Engineer: The target is rice actin-depolymerizing factor 4: MANSSSGVAIHDDCKLKFNELQSKRMHRFITFMMDNKGKEIIVDKIGDRTTSYEDFTSSLPEGDCRFAIYDFDFLTAEDVPKSRIFYILWSPDNAKVRSKMLYASSNERFKKELNGIQLEVQATDAGEISLDALKDRVK

The starting nanobody is: EVQLVESGGGLVQPGGSLTLSCAASGFNIGGYTVAWYRQAPGKKRELVAFITIGGTEYYMDSVKGRFTISRDNAKNSVYLQMNSLRAEDTAVYYCAAHSNDDDSSSWGQGTLVTVSS

Folding the sequences together gives this model.
């Protein structure tokens, strides 16, 4: 049923911006947030290819949740360059319980809209998405 | 047939410049990350620089500020501009196109760069 969908709506820009990152590698990262009413997932911030990892992690609020996409460039042990697209559920301990529940309940549906995610991480602090942590996931 | 062919190597004095070219045939280089490697006599092959599908350039510290990698997908080619060359840059230089989706890679035959006074 077209009108029987449960959960939060997803603004069209989310898929549009993800496709720009996934297909054309135009962006380093994208963050997404619930709108003010908690009814729709919208694009929050976009980092270009010059964005540092520190700039990305600084864009994640200490007291609220986000969804994020990060295009991670790395070298294998054989010095072969690769990239992997990470999907991150940012759910810090200091976020409100209502916000954590809303993001957690919307997570699987939102991931489904973003075709081309290669790796997934749920993080409550920056250590769980450190460069070393991401590197460990691509091995 | 899938091929990469390097060119532009030669003998150059310290402080000089060379441009290396890596031309692809049989496939579209724009779909690949392309890396330059070099191997000096008696040493392991080492990564020099690479350019991603999205155009992000990466350089090893030993060449940063002196070398520039670029791609021209219309000419199906990648270039390495080498400036301020030093004796330590003497090596056979190889380009490689690496698939992001699997472990396949295509390699060139190499081009010799000699930096000597």
């Amino acid at each position: 049923m077209a009108n029987s969908s449960s959960g939060v709506a997803i603004h069209d820009d989310c898929k549009l911006k993800f496709n720009e990152l996934q297909s054309k590698r135009m962006h380093r990262f994208i963050t997404f947030m619930m709108d003010n009413k908690g009814k729709e997932i919208i694009v929050d911030k976009i980092g270009d290819r010059t964005t540092s990892y520190e700039d990305f992690t600084s864009s994640l609020p200490e007291g609220d949740c986000r969804f994020a996409i990060y295009d991670f460039d790395f070298l294998t042990a054989e010095d072969v360059p690769k990239s992997r697209i990470f999907y991150i559920l940012w759910s810090p301990d200091n976020a409100k319980v209502r916000s954590k529940m809303l993001y957690a309940s919307s997570n699987e549906r939102f991931k489904k809209e973003l075709n081309g995610i290669q790796l997934e991480v749920q993080a409550t602090d920056a250590g769980e998405i450190s460069l070393d942590a991401l590197k460990d996931r691509v091995k | 047939e899938v091929q990469l062919v390097e060119s532009g190597g030669g003998l150059v004095q310290p402080g000089g410049s060379l441009t290396l070219s890596c031309a692809a045939s049989g496939f579209n280089i724009g779909g690949y990350t392309v890396a330059w490697y070099r191997q000096a006599p008696g040493k392991k092959r080492e990564l020099v620089a690479f350019i991603t599908i999205g155009g992000t350039e990466y350089y090893m510290d030993s060449v940063k500020g002196r070398f520039t990698i670029s791609r021209d997908n219309a000419k199906n080619s990648v270039y390495l501009q080498m400036n301020s060359l030093r004796a330590e840059d003497t090596a056979v230089y190889y380009c490689a196109a690496h698939s992001n989706d699997d472990d396949s890679s295509s390699w060139g035959q190499g081009t010799l760069v000699t930096v000597s006074s």

Analyst: The structures and binding effects here are all model predictions, so experiments might show something different.

Engineer: With each chain numbered sequentially, the first swap is N100V, in the binder's CDR3. What happens?

Analyst: N100 hydrogen bonds with target S83 and R84 and rests against S83. With valine, predicted binding is far weaker. V100 touches target R25 instead, and contacts shift elsewhere. Its side chain cannot hydrogen bond, which probably explains the loss. The starting design stays as the template, the best so far.

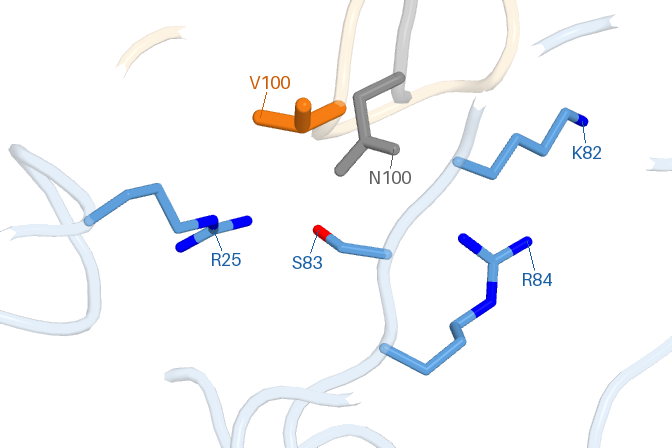
N100V is shown with the old side chain gray, the new one orange, and target R25, K82, S83 and R84 blue. Dashes in these pictures mark polar contacts in a single prediction; the text counts only contacts that most of the models share.

Engineer: What about S99E, next door?

Analyst: S99 hydrogen bonds to target K82 through its own backbone. Predicted binding is about the same, so the template stands. Glutamate keeps that bond, which plausibly depends little on the side chain, though binder N100 loses some contact with target S83.

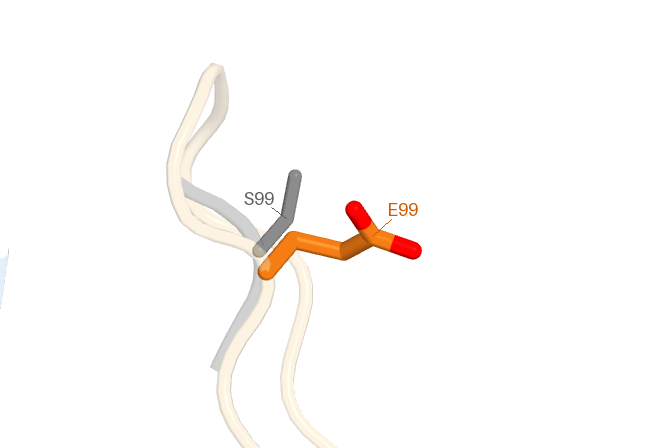
The binder's S99E swap is shown close up.

Engineer: And H98M, also in CDR3?

Analyst: H98 lies against target V80 and P81. The swap leaves predicted binding essentially unchanged, and histidine stays. Methionine covers the same residues, suggesting that nonpolar contact is the main job here.

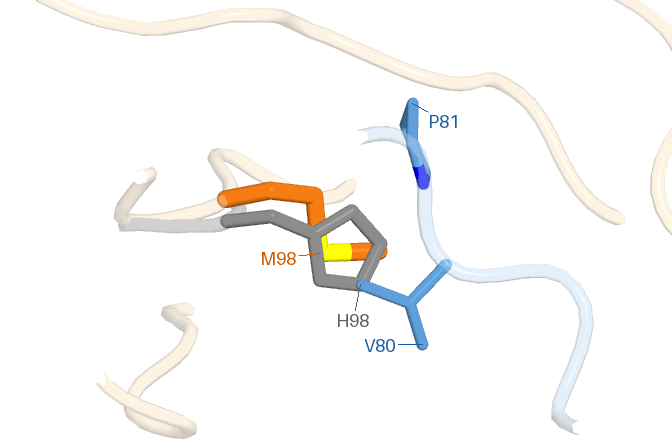
H98M appears with target V80 and P81.

Engineer: How does T33I in CDR1 fare?

Analyst: T33 sits against target P81. Predicted binding is stronger, and this variant becomes the template. Isoleucine keeps that contact and also reaches target K82, so the larger side chain may fill the space better.

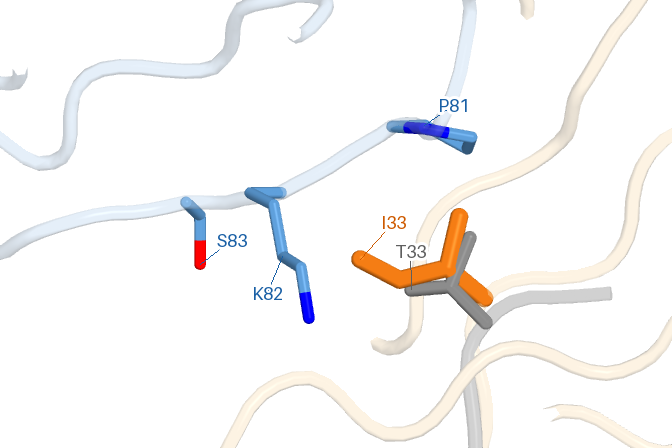
T33I is drawn beside target P81, K82 and S83.

Engineer: With I33 in place, what does T52R do in CDR2?

Analyst: T52 only grazes target R49 and D73. Arginine makes predicted binding weaker and is dropped. It forms a salt bridge with target D73 and hydrogen bonds to the backbone of F74 and K82. However, binder Y58 loses its bonds to target R28 and D73, and binder I33 loses touch with target K82. That disruption seems to outweigh the gains.

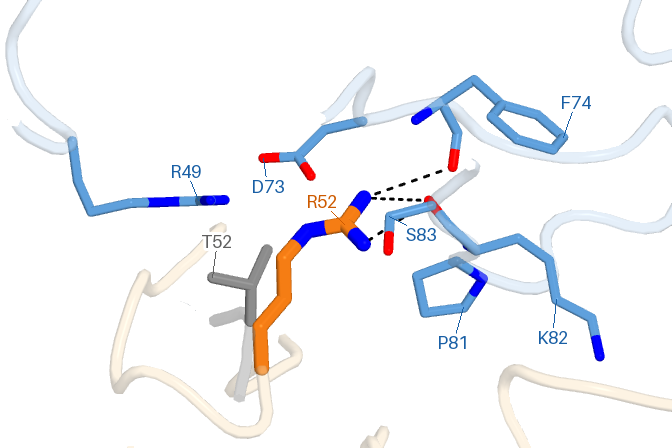
T52R is shown among target R49, D73, F74, P81, K82 and S83.

Engineer: Back in CDR3, what comes of N100I?

Analyst: N100 still has its hydrogen bonds to target S83 and R84. Predicted binding weakens, so asparagine stays. Isoleucine merely brushes those residues and target R25, while binder S99 and D102 lose their backbone bonds to target K82. New salt bridges from binder D103 to target K82 and R84 apparently cannot compensate.

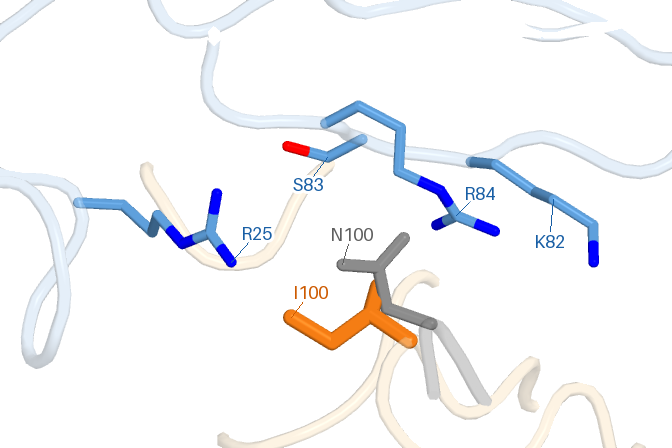
N100I appears with target R25, K82, S83 and R84.

Engineer: And N100Q?

Analyst: It replaces the same links to target S83 and R84. Predicted binding holds about level, and the template is unchanged. Glutamine bonds to the backbone of target S83 and leans on K82. Binder S99 and D102 lose their bonds to K82, while binder D103 gains a salt bridge to it. These changes may roughly cancel.

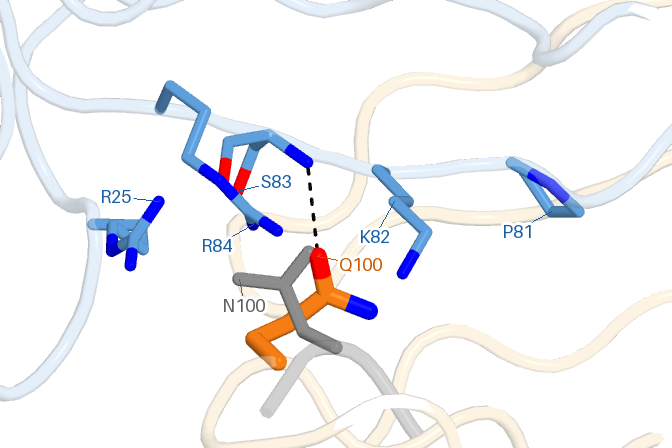
N100Q is drawn with target R25, P81, K82, S83 and R84.

Engineer: What does I33Q do in CDR1?

Analyst: I33 contacts target P81 and K82. Predicted binding is slightly stronger, so Q33 enters the template. Glutamine rests on P81 alone in this variant, and binder Y58 loses its bond to target R28. The contacts do not explain the small gain.

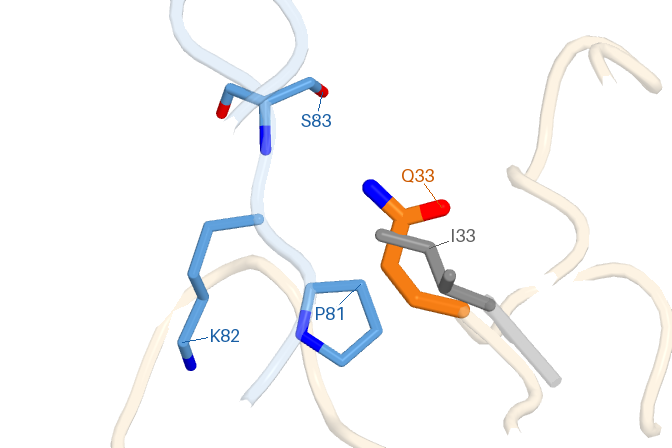
I33Q is shown beside target P81, K82 and S83.

Engineer: How about T56E in CDR2?

Analyst: T56 hydrogen bonds to target R28. This variant has far weaker predicted binding and is set aside. Glutamate forms salt bridges with target R28 and R49, but also approaches the negatively charged D73. Binder Y58 loses its hold on D73, and binder N100 loses a bond to target R84. Charge repulsion and those lost contacts probably cost more than the bridges return.

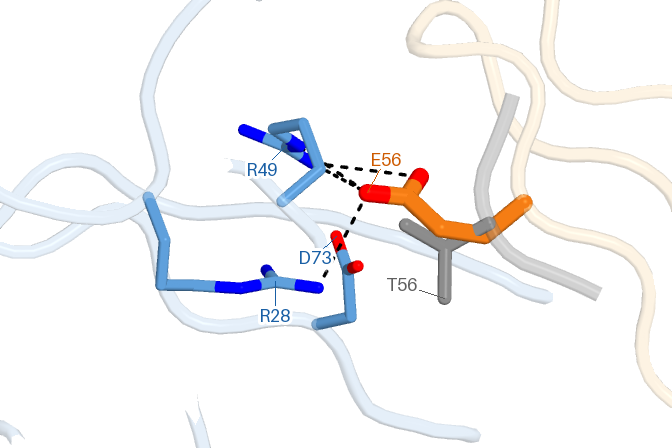
T56E appears with target R28, R49 and D73.

Engineer: What does N100Q do now that the template carries Q33?

Analyst: N100 again starts out bonded to target S83 and R84. This time predicted binding is far weaker, and the swap is rejected. Glutamine bonds to the backbone of target P81 and S83 and touches K82, with no bond to R84. That bond was also missing in the earlier glutamine variant, so the contacts do not clearly explain the difference. Tolerance on one template may not transfer to another.

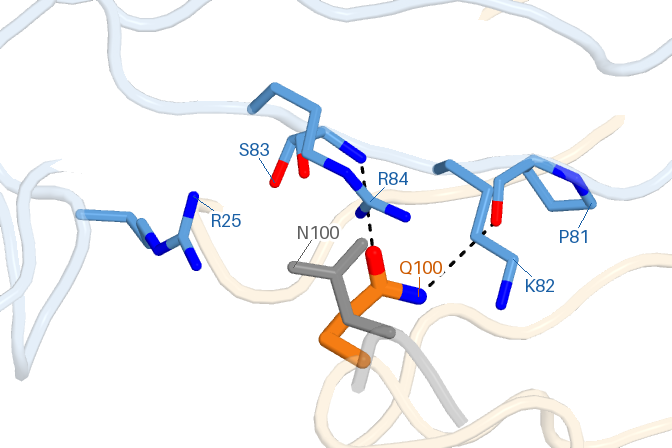
N100Q is shown among target R25, P81, K82, S83 and R84.

Engineer: And I53K in CDR2?

Analyst: I53 makes only glancing contact with target R25. Predicted binding comes out slightly weaker, so isoleucine remains. Lysine lies against R25, and repulsion between their positive charges may contribute. Target R28 also trades its bond with binder T56 for one with binder Y58.

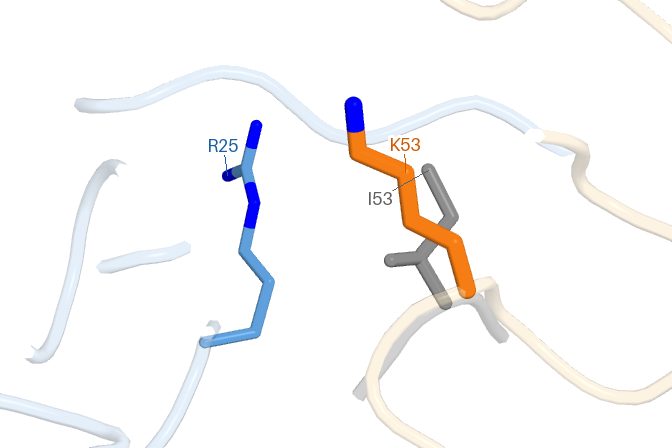
I53K is drawn next to target R25.

Engineer: How does N100V fare on the current template?

Analyst: The residue removed is again the asparagine bonded to target S83 and R84. Predicted binding is much weaker, and the template stays. The modelled placement is too uncertain to describe new contacts, though losing the polar side chain is a plausible cause.

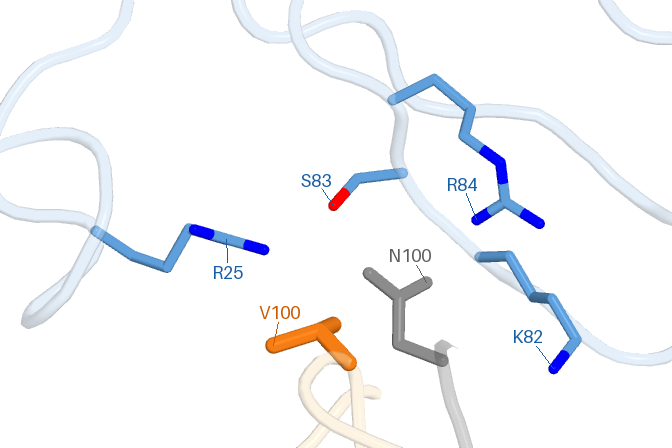
N100V appears alongside target R25, K82, S83 and R84.

Engineer: What about T56N in CDR2?

Analyst: T56 has its hydrogen bond to target R28. Asparagine gives slightly stronger predicted binding and joins Q33 in the template. It keeps that bond and adds others to the side chain and backbone of target R49. Binder Y58 regains its bond to R28, and binder T52 settles against target D73. A neutral amide probably suits this patch because it engages the arginines without repelling D73.

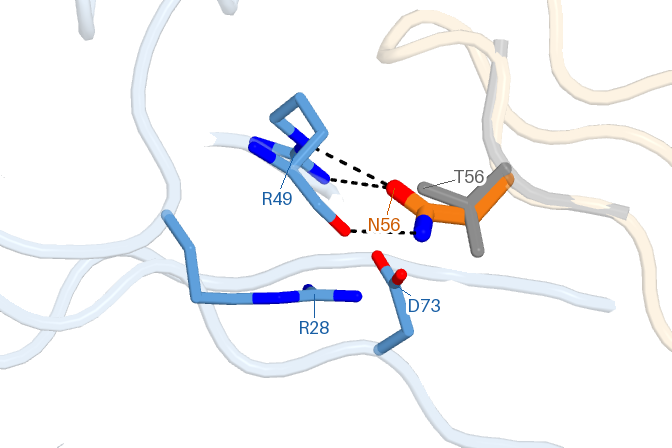
T56N is shown with target R28, R49 and D73.

Engineer: What happens with H98V in CDR3?

Analyst: H98 covers target V80 and P81. Predicted binding becomes far weaker, so histidine is retained. Valine touches only V80, and binder Q33, L47 and T52 lose contact with target K82, D79 and D73, respectively. Since methionine reached P81 and was tolerated, valine is probably too short or awkwardly branched.

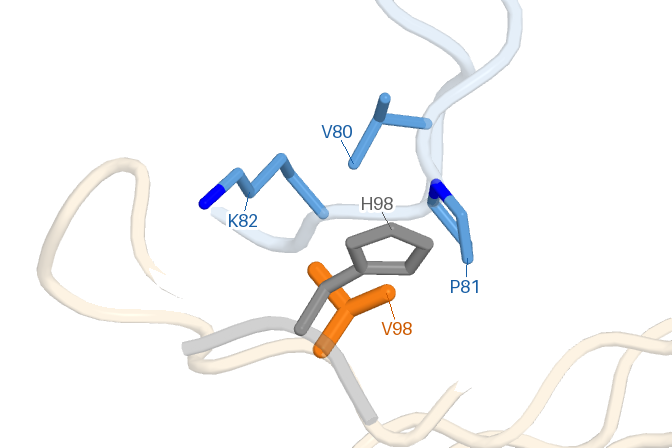
H98V is drawn with target V80, P81 and K82.

Engineer: And D102Q, in the same loop?

Analyst: D102 uses its backbone to hydrogen bond with target K82. There is little change in predicted binding, and the swap is not carried forward. Glutamine preserves the bond, which likely explains the tolerance. Binder D101 gains a bond to target Q118 without evident benefit.

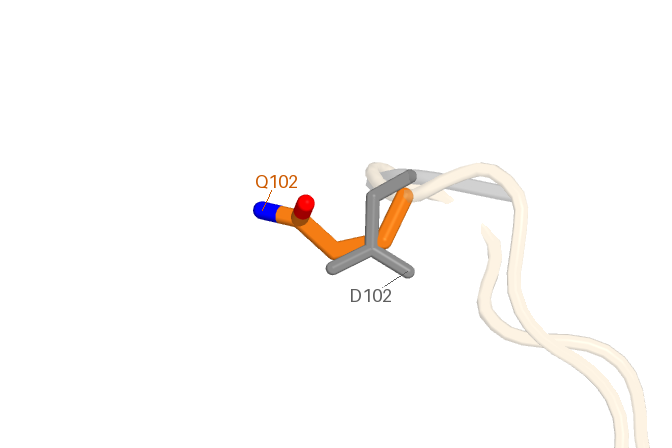
The binder's D102Q swap is seen close up.

Engineer: What does I53W do in CDR2?

Analyst: I53 just skims target R25. With tryptophan, predicted binding is slightly weaker, leaving the template as it is. The ring lies against R25, so the contacts offer no clear reason for the decline. Lysine had a similar effect, suggesting that charge is not the whole story here.

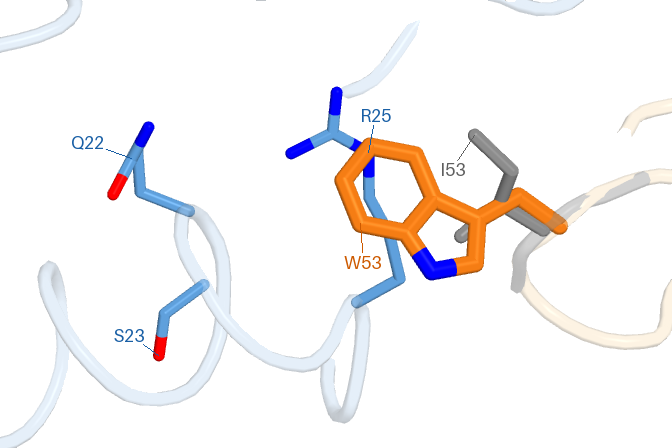
I53W appears with target Q22, S23 and R25.

Engineer: How about N100D in CDR3?

Analyst: N100 bonds to target S83 and R84 through side chain and backbone atoms. Predicted binding is weaker, and asparagine is kept. Aspartate retains most of those bonds and forms salt bridges with target R25 and R84, while binder D103 gains one with target K82. These contacts do not account for the loss, although the cost of pulling a charged group out of water might.

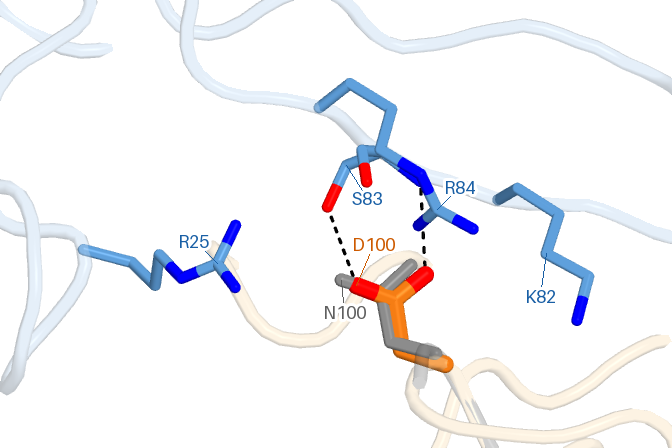
N100D is shown beside target R25, K82, S83 and R84.

Engineer: And Y58D in CDR2?

Analyst: Y58 hydrogen bonds to target R28 and D73 and rests against D73. The result is weaker predicted binding, so tyrosine stays. Aspartate finds no lasting contact with the target. Binder T52 also loses touch with D73, and binder N100 loses a bond to target R84. The short side chain probably cannot span the gap that tyrosine fills.

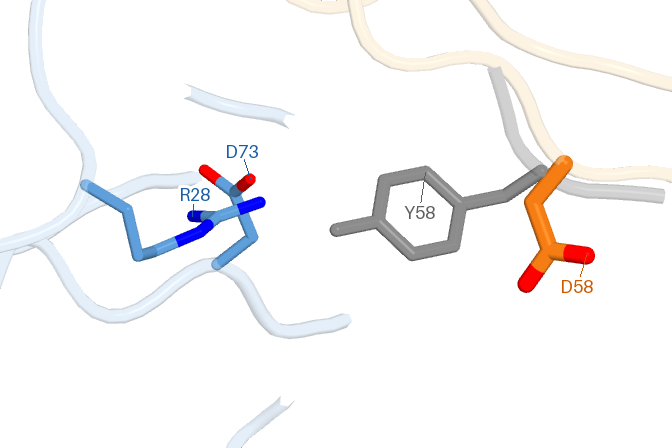
Y58D is drawn with target R28 and D73.

Engineer: Which design is best overall?

Analyst: It is the template carrying T33Q+T56N, with Q33 reached by way of isoleucine. Its predicted binding is far stronger than the starting design's, and its interface is modelled with confidence.

Its sequence is: EVQLVESGGGLVQPGGSLTLSCAASGFNIGGYQVAWYRQAPGKKRELVAFITIGGNEYYMDSVKGRFTISRDNAKNSVYLQMNSLRAEDTAVYYCAAHSNDDDSSSWGQGTLVTVSS

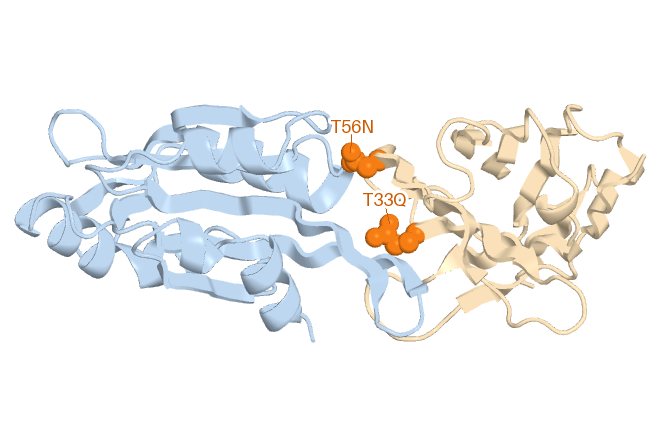
The final complex shows the target in pale blue and the binder in pale orange, with the T33Q+T56N side chains as orange spheres.

Engineer: What does this target want from a binder?

Analyst: The predictions favor close packing around target L75, V80 and P81, supplied by binder Q33, A35, L47, F50 and H98, with binder Y37 bonding to the backbone of target D79. Binder position 33 does better with isoleucine or glutamine than with threonine. Position 98 appears to need the reach of histidine or methionine.

They also favor neutral hydrogen bonding groups opposite the target's charged patches. Binder N56 and Y58 serve the cluster of target R28, R49 and D73, with the small binder T52 alongside. Binder N100 engages target S83 and R84, and no replacement tried improves on it. Binder positions 99 and 102 hold target K82 through their backbones and accept the swaps tried.

The predictions argue against branched nonpolar residues at binder position 100, where even glutamine is unreliable, against short side chains at 58 and 98, and mildly against larger ones at 53. They also discourage adding charge simply to pair with a nearby opposite charge: T52R, T56E and N100D all form salt bridges, yet each has weaker predicted binding.